Q: The target is the eukaryotic large ribosomal subunit protein uL24B: MAKQSLDVSSDRRKARKAYFTAPSSERRVLLSAPLSKELRAQYGIKALPIRRDDEVLVVRGSKKGQEGKISSVYRLKFAVQVDKVTKEKVNGASVPINLHPSKLVITKLHLDKDRKALIQRKGGKLE

The starting antibody Fv, numbered sequentially along each chain, is: VH: QVQLVQSGAEVKKPGASVKVSCKASGYTFTDSDINWVRQAPGQGLEWMGDIYPGNGDAQYDKKFQGRVTMTRDTSISTAYMELSRLRSDDTAVYYCARAEDYDPSDPGIDVWGQGTTVTVSS VL: DIQMTQSPSFLSASVGDRVTITCRASQGVFYLLAWYQQKPEKAPKRLIYAASRLDSGVPSRFSGSGSGTEFTLTISSLQPEDFATYYCQQYFFVEWTFGQGTKLEIK

Modelled complex:
Amino acid sequence: MAKQSLDVSSDRRKARKAYFTAPSSERRVLLSAPLSKELRAQYGIKALPIRRDDEVLVVRGSKKGQEGKISSVYRLKFAVQVDKVTKEKVNGASVPINLHPSKLVITKLHLDKDRKALIQRKGGKLE
Amino acid sequence: QVQLVQSGAEVKKPGASVKVSCKASGYTFTDSDINWVRQAPGQGLEWMGDIYPGNGDAQYDKKFQGRVTMTRDTSISTAYMELSRLRSDDTAVYYCARAEDYDPSDPGIDVWGQGTTVTVSS
Amino acid sequence: DIQMTQSPSFLSASVGDRVTITCRASQGVFYLLAWYQQKPEKAPKRLIYAASRLDSGVPSRFSGSGSGTEFTLTISSLQPEDFATYYCQQYFFVEWTFGQGTKLEIK
Repeated sequence: MAKQSLDVSSDRRKARKAYFTAPSSERRVLLSAPLSKELRAQYGIKALPIRRDDEVLVVRGSKKGQEGKISSVYRLKFAVQVDKVTKEKVNGASVPINLHPSKLVITKLHLDKDRKALIQRKGGKLE
Repeated sequence: QVQLVQSGAEVKKPGASVKVSCKASGYTFTDSDINWVRQAPGQGLEWMGDIYPGNGDAQYDKKFQGRVTMTRDTSISTAYMELSRLRSDDTAVYYCARAEDYDPSDPGIDVWGQGTTVTVSS
Repeated sequence: DIQMTQSPSFLSASVGDRVTITCRASQGVFYLLAWYQQKPEKAPKRLIYAASRLDSGVPSRFSGSGSGTEFTLTISSLQPEDFATYYCQQYFFVEWTFGQGTKLEIK
């Protein structure tokens, strides 16, 4: 009798479960985004794990075209938050939105000693 | 429930343009990207580009840059793809497809339209 | 652009067989790979996303694995309704690309 909407309900439960049970083999590199063409030419690599203070461009979804600096990285949620990329609540407050790194392109790298080492380990060049 | 319904088959001559429509229902049209993918007879799938209906921003694969325009009319929940200066090798089935965007763990195409056959012949 | 190469391009198998289709990306795409099934005269249907996650309503005989540049789709016990063409697709890079397809015929 009430068999109907099963597919709809199943899709939502599946989506929530997939969010929390994404392939564990990818956890260590999960939040990687492609580099801009300029950065690819400069560093000789095509993608990196996103980290705080990287600058990104949103290339897909509702915030496409917006830019900002990575403010938070949530590995268990498969999401990042970007400064200036927010949604407006009913009370007028701006709150950050969660973005999957596949919606982003890194346009400027935050470099420190560890990041430089990572670039070299991936076969990239510094300078 | 979520549904994308496309306009009917078109026959065109070389040099003409075609505009395919894609009407969405069962979800909030302005929340998700609409992608356009084509398939020539006996061939594989080829991504052409996408549009975000909320603001109309579109991006195109370089192969189609300059010949394709993707637009939408939010008042009737409809996306459009227009391809100009048609050639015989543009003969294909053209699909619209929604990319799911409300769950960050599932960021790919989840719903396809039925396809629109466009035949370009002299 | 990222090239996606499927192997084999054509496959003939019997009901009950275990079938494996492979997909190789020319550059790493991490786990952001989907598999689609397309039957003649029909739109594609997603089977697998995130390399290994079954889409809703997809029979458990389908499975996906892999990461980086090498991925597989496996059908553990082939059924008559599995006659179709199968495509892999990467969605890591901005320009999405599909494999050339694997046509599966049932003997």

A: All structures and outcomes here are computed predictions, untested by experiment.

Q: What happens with heavy-chain aspartates 57 and 106 to tryptophan, plus light-chain valine 94 to leucine?

A: Computed binding goes down, so the start remains the running best. The aspartates had little target contact, while Val94 rested against target Val59 and hydrogen-bonded through its backbone to Arg60. The larger side chains may crowd the interface, but there is no reliable pose to confirm it.

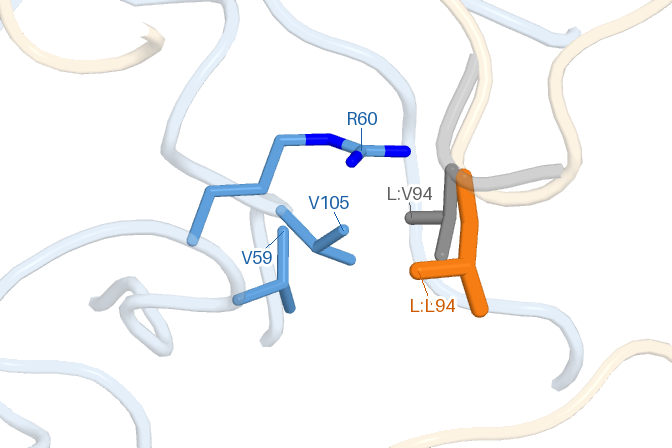
Light-chain valine 94 (gray) to leucine (orange), overlaid on the earlier pose, with target Val59, Arg60 and Val105 in blue. In every panel, a dashed line is a polar contact in that particular model; some don't hold up in repeat predictions, and the text doesn't count them.

Q: And heavy-chain aspartate 103 to glutamate, in CDR-H3?

A: Predicted affinity increases, making this the running best. The longer acid trades a glancing contact with target Arg16 for one with Asn98. The benefit may be indirect: heavy-chain Asp101 gains packing against target Gly61 and a hydrogen bond to Ser62, although light-chain Val94 leaves target Val59.

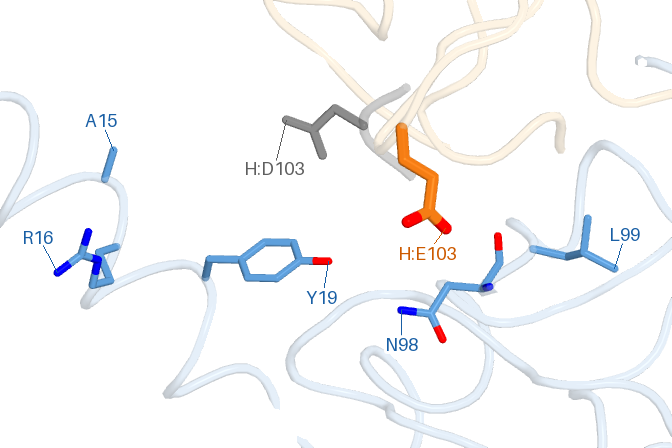
Heavy-chain aspartate 103 to glutamate, with target Arg16, Tyr19 and Asn98.

Q: What about heavy-chain aspartate 50 to phenylalanine with serine 105 to aspartate?

A: The calculation strongly disfavors the pair, which is dropped. Asp50, in CDR-H2, formed salt bridges with target Arg60 and Lys64, whereas Ser105 had no steady partner. The variant cannot be placed reliably. Losing those bridges is a plausible cause, though neither substitution is tested alone.

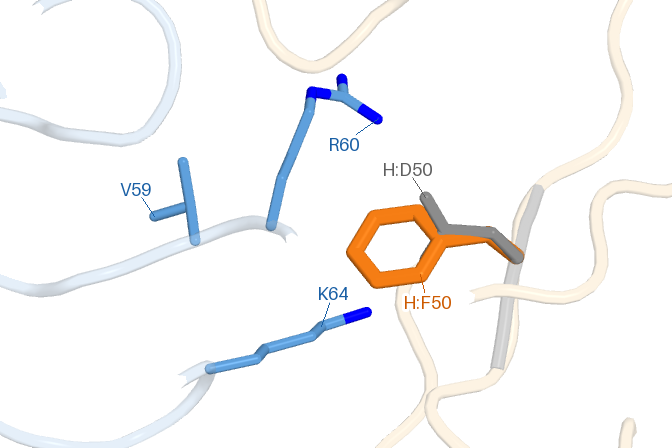
Heavy-chain aspartate 50 to phenylalanine, overlaid on the earlier pose, with target Arg60 and Lys64.

Q: How does heavy-chain aspartate 33 to glutamate fare with light-chain phenylalanine 30 to glycine and phenylalanine 93 to tyrosine?

A: It underperforms badly in silico and is set aside. Asp33 hydrogen-bonded to the target's Gly61 backbone, Phe30 covered target Val29 and Ser32, and Phe93 met target Pro34 and Lys46. Glutamate lengthens the acid, glycine removes a packing surface and tyrosine adds a hydroxyl. Without a dependable pose, the blame cannot be divided.

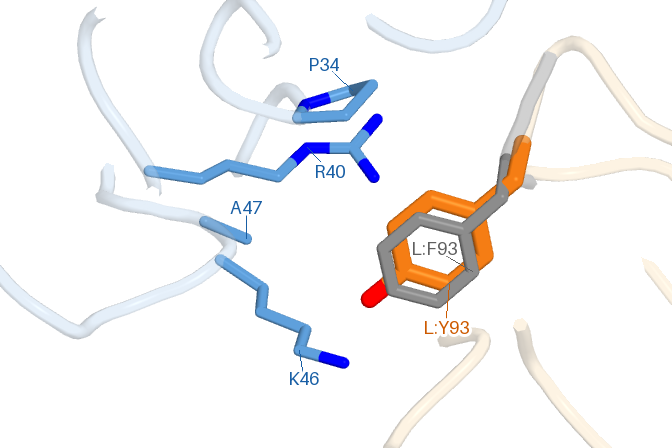
Light-chain phenylalanine 93 to tyrosine, overlaid on the earlier pose, with target Pro34 and Lys46.

Q: This step combines heavy-chain tyrosine 52 to valine with light-chain valine 94 to isoleucine and glutamate 95 to phenylalanine. What follows?

A: Computed binding goes down sharply, and the running best stands. Tyr52 lay against target Gly61, Ser62 and Lys64, hydrogen-bonding to the Ser62 backbone. In CDR-L3, Val94's backbone bonded to target Arg60, and Glu95 grazed target Arg40 and Arg60. No trustworthy pose emerges, so the cause stays open.

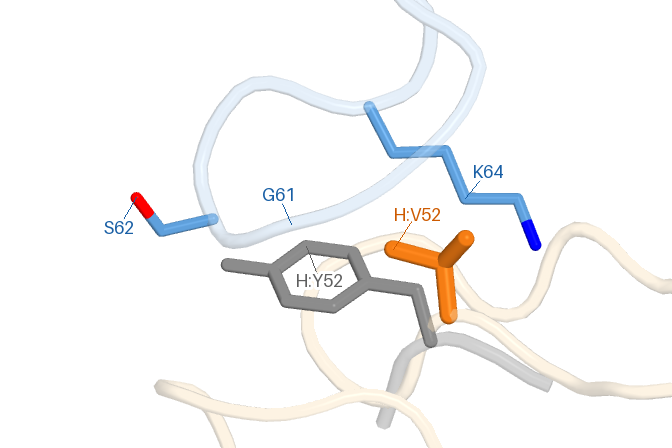
Heavy-chain tyrosine 52 to valine, overlaid on the earlier pose, with target Gly61, Ser62 and Lys64.

Q: And heavy-chain aspartate 57 to valine with light-chain phenylalanine 30 to glutamine?

A: The predicted effect is positive, and both carry forward. Val57 packs against target Lys64, which the aspartate only brushed, perhaps suiting lysine's hydrocarbon stem. Gln30 exchanges the ring's contacts with target Val29 and Ser32 for packing against Leu30 and a hydrogen bond to its backbone. The pose also shifts, and neither substitution can take sole credit.

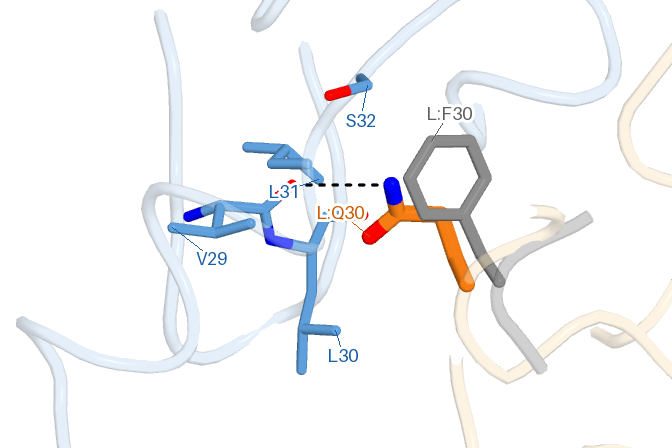
Light-chain phenylalanine 30 to glutamine, with target Val29, Leu30 and Ser32.

Q: What does heavy-chain tyrosine 52 to aspartate do alone?

A: Predicted affinity decreases steeply, so tyrosine stays. Its ring covered target Gly61, Ser62 and Lys64, and the variant has no reliable pose. Another negative charge may be poorly tolerated where heavy-chain Asp33 and Asp50 already engage the same target loop.

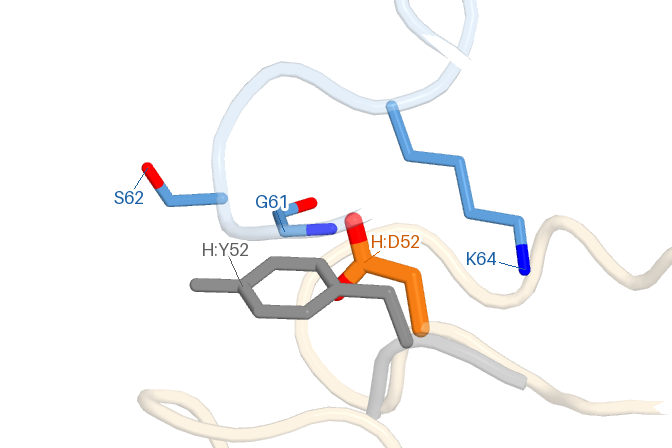
Heavy-chain tyrosine 52 to aspartate, overlaid on the earlier pose, with target Gly61, Ser62 and Lys64.

Q: And heavy-chain proline 104 to glutamine?

A: Computed binding is essentially unchanged, and the running best keeps proline. Pro104 skimmed target Lys77, Phe78, Ala79 and His100, while glutamine settles against Ala79 and Asn98. Heavy-chain Asp33 also gains a salt bridge to target Lys64, yet these added contacts bring no clear advantage.

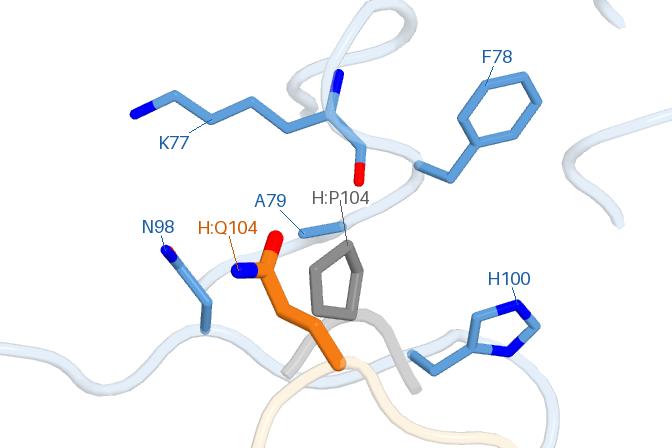
Heavy-chain proline 104 to glutamine, with target Ala79, Asn98 and His100.

Q: What about heavy-chain valine 57 to isoleucine and alanine 58 to proline, with light-chain glutamine 30 to phenylalanine?

A: The set is disfavored by the calculation and discarded. Ile57 still meets target Lys64, adding a hydrogen bond through its own backbone, and Pro58 brushes that lysine where alanine had no steady contact. Phe30 returns to target Val29 and Ser32, giving up the bond to Leu30. That loss, or proline constraining CDR-H2, could be responsible.

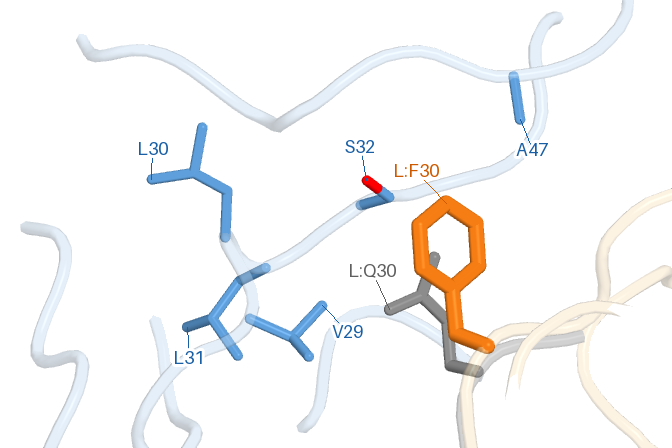
Light-chain glutamine 30 to phenylalanine, with target Val29, Leu30 and Ser32.

Q: How does heavy-chain aspartate 106 to proline compare?

A: It outperforms the running best in silico and replaces it. The aspartate had no consistent partner, whereas proline sits against Tyr19 on a target helix. Heavy-chain Tyr102 also reaches target Arg12, and light-chain Arg53 reaches target Ala18. Proline plausibly offers the aromatic ring a compact nonpolar surface while steadying CDR-H3.

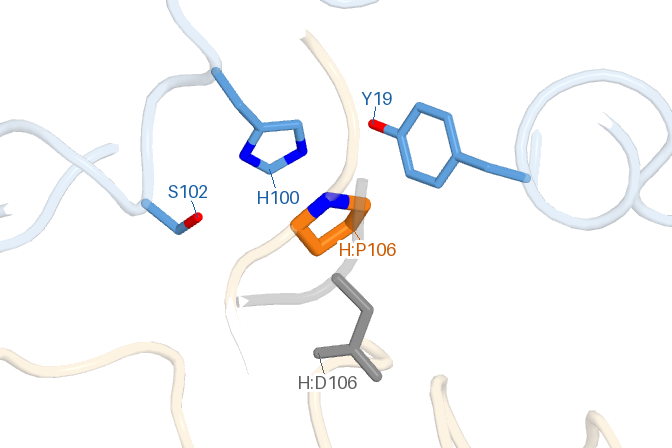
Heavy-chain aspartate 106 to proline, the old binder overlaid on the new pose, with target Tyr19 and His100.

Q: And heavy-chain tyrosine 52 to aspartate and tyrosine 102 to glutamate, plus light-chain arginine 53 to lysine?

A: The predicted effect is strongly negative, so none is kept. Asp52 retains target Lys64 but loses Gly61 and Ser62. Glu102 hardly reaches target Arg12, where tyrosine packed. Lys53 loses arginine's salt bridge to target Glu26 and its packing against Ala18 and Ala22. Aspartate 52 was already damaging alone, so it may explain much of this.

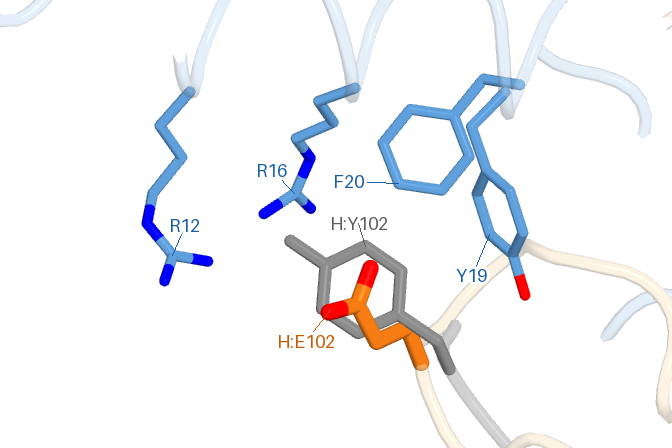
Heavy-chain tyrosine 102 to glutamate, with target Arg12, Arg16 and Tyr19.

Q: What about heavy-chain tyrosine 52 to asparagine?

A: Predicted affinity holds about level, and tyrosine is retained. Asparagine keeps the contact with target Lys64 and replaces packing against Gly61 and Ser62 with a hydrogen bond to the Gly61 backbone. Some packing elsewhere lapses, including heavy-chain Pro106 against target Tyr19. Since asparagine resembles aspartate in size, aspartate's penalty probably reflects its charge or inability to donate that bond.

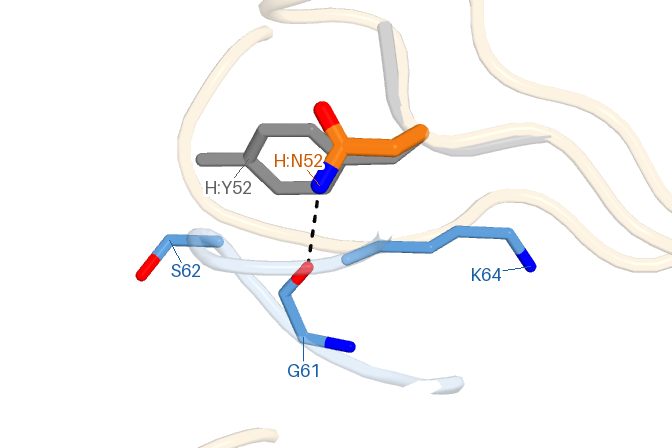
Heavy-chain tyrosine 52 to asparagine, the old binder overlaid on the new pose, with target Gly61, Ser62 and Lys64.

Q: This step pairs heavy-chain alanine 58 to glutamine with light-chain phenylalanine 92 to threonine. How does it fare?

A: Computed binding goes far down, leaving the running best in place. Ala58 only grazed target Lys64, but Phe92 spanned target Ser32, Ala33, Pro34 and Ala47. Threonine is probably too small to cover that largely nonpolar patch, though paired substitutions and an unreliable pose leave this uncertain.

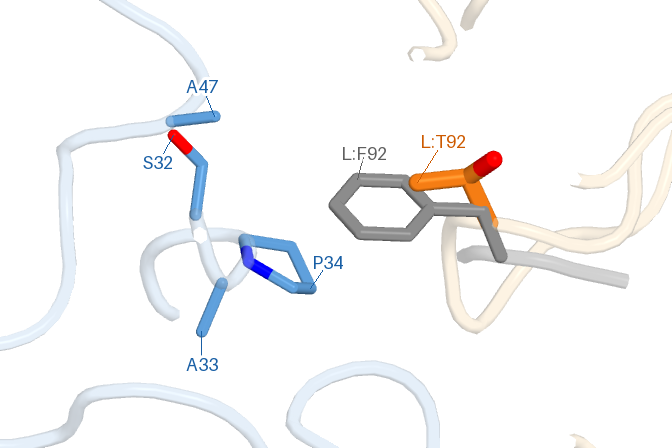
Light-chain phenylalanine 92 to threonine, with target Ser32, Ala33, Pro34 and Ala47.

Q: And heavy-chain glutamate 103 to aspartate and proline 104 to aspartate, with light-chain glutamine 30 to isoleucine?

A: The calculation favors this combination, which becomes the running best. Previously, Glu103's backbone bonded to target Arg16, and Pro104 rested on target Phe20. Now Asp103 hydrogen-bonds to target Ser62 and, backbone to backbone, to His100, while packing against Ile97 and Leu99. Asp104 forms salt bridges with target Arg12 and Arg16 and meets Asn98.

Ile30 lies against target Val29 and Leu30, without glutamine's hydrogen bonds, and light-chain Glu95 gains a salt bridge to target Lys37. Glutamate was favored at heavy-chain 103 earlier, so aspartate's fit may depend on its new neighbor, but no single contribution is isolated.

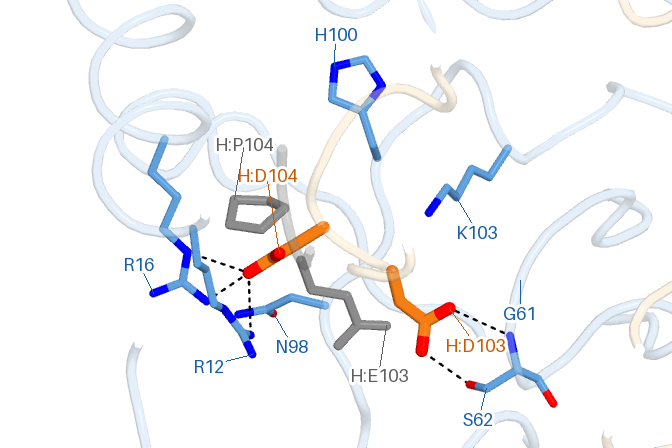
Heavy-chain glutamate 103 and proline 104 to aspartate, with target Arg12, Arg16, Ser62 and His100.

Q: What happens with light-chain isoleucine 30 to phenylalanine and glutamate 95 to serine?

A: Predicted affinity decreases, and neither is adopted. Phe30 keeps target Leu30 but swaps Val29 for Ser32. Ser95 loses the salt bridge to target Lys37, which now lies near heavy-chain Lys62. Repulsion between those lysines may contribute, alongside the altered packing.

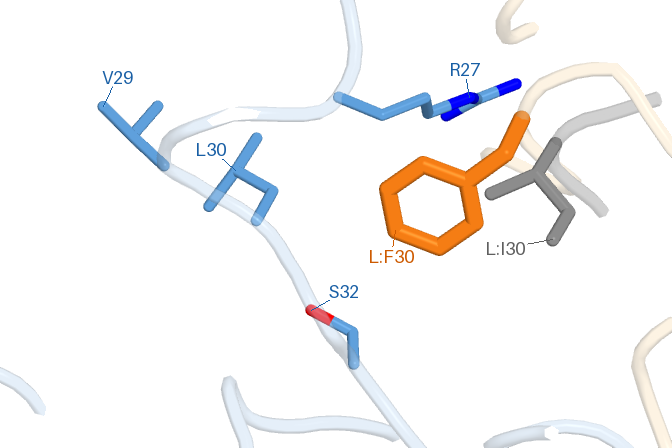
Light-chain isoleucine 30 to phenylalanine, with target Val29, Leu30 and Ser32.

Q: And heavy-chain proline 106 to tyrosine with light-chain phenylalanine 93 to aspartate?

A: This pair underperforms by a wide margin in silico and is dropped. Tyr106 meets target Arg60 and Lys103 instead of Tyr19 and His100, and heavy-chain Asp103 loses its bonds to target Ser62. Asp93 gains a salt bridge to target Arg40 but gives up packing across Pro34, Arg40, Lys46 and Ala47. Either the lost ring or a rearranged CDR-H3 could outweigh that bridge.

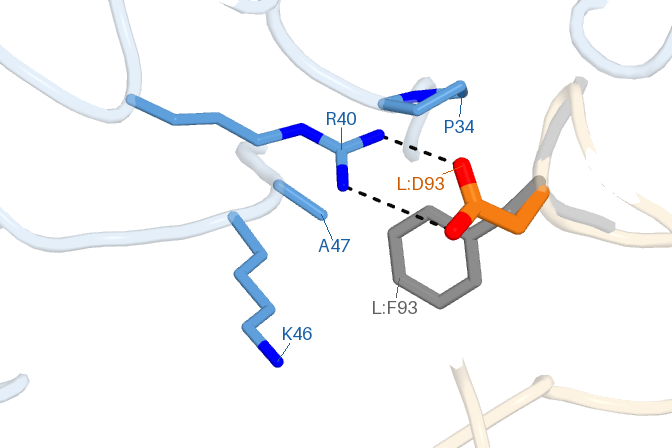
Light-chain phenylalanine 93 to aspartate, with target Pro34, Arg40, Lys46 and Ala47.

Q: Which design ranks highest overall?

A: The one carrying heavy-chain Val57, Asp104 and Pro106 and light-chain Ile30, with heavy-chain 103 back at aspartate. Its predicted binding is far better than the start's, and its interface is modelled confidently: VH: QVQLVQSGAEVKKPGASVKVSCKASGYTFTDSDINWVRQAPGQGLEWMGDIYPGNGVAQYDKKFQGRVTMTRDTSISTAYMELSRLRSDDTAVYYCARAEDYDDSPPGIDVWGQGTTVTVSS VL: DIQMTQSPSFLSASVGDRVTITCRASQGVIYLLAWYQQKPEKAPKRLIYAASRLDSGVPSRFSGSGSGTEFTLTISSLQPEDFATYYCQQYFFVEWTFGQGTKLEIK

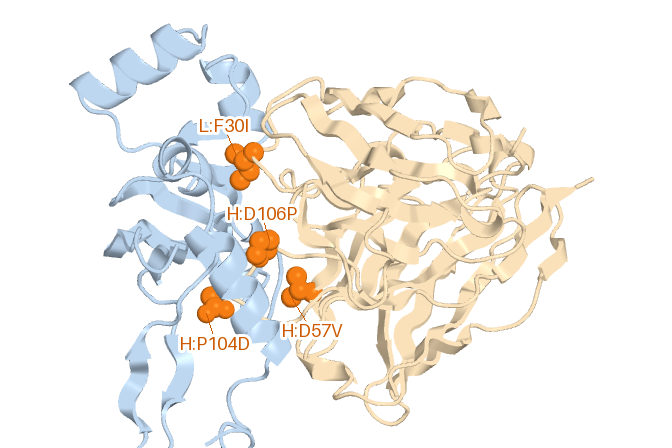
The final complex, target pale blue and binder pale orange, with side chains that differ from the start as orange spheres.

Q: What does this target want from a binder?

A: The predictions favor acids placed against its basic residues: heavy-chain Asp33 and Asp50 at the target's Arg60 to Lys64 loop, heavy-chain Asp104 at target Arg12 and Arg16, and light-chain Glu95 at target Lys37. Heavy-chain Asp103 adds hydrogen bonds to target Ser62 and His100.

They also favor compact nonpolar residues at heavy-chain 57 and 106 and light-chain 30, facing target Lys64, Tyr19 and Val29 respectively, and light-chain Phe92 and Phe93 around target Pro34. Apart from Pro106, these preferences rest on modelled contacts and grouped substitutions.

Heavy-chain 52 accepts tyrosine or asparagine, but aspartate there is best avoided despite the target's positive charges. More tentatively, the predictions argue against removing salt-bridging acids, restoring phenylalanine at light-chain 30, or replacing the CDR-L3 phenylalanines with small polar residues.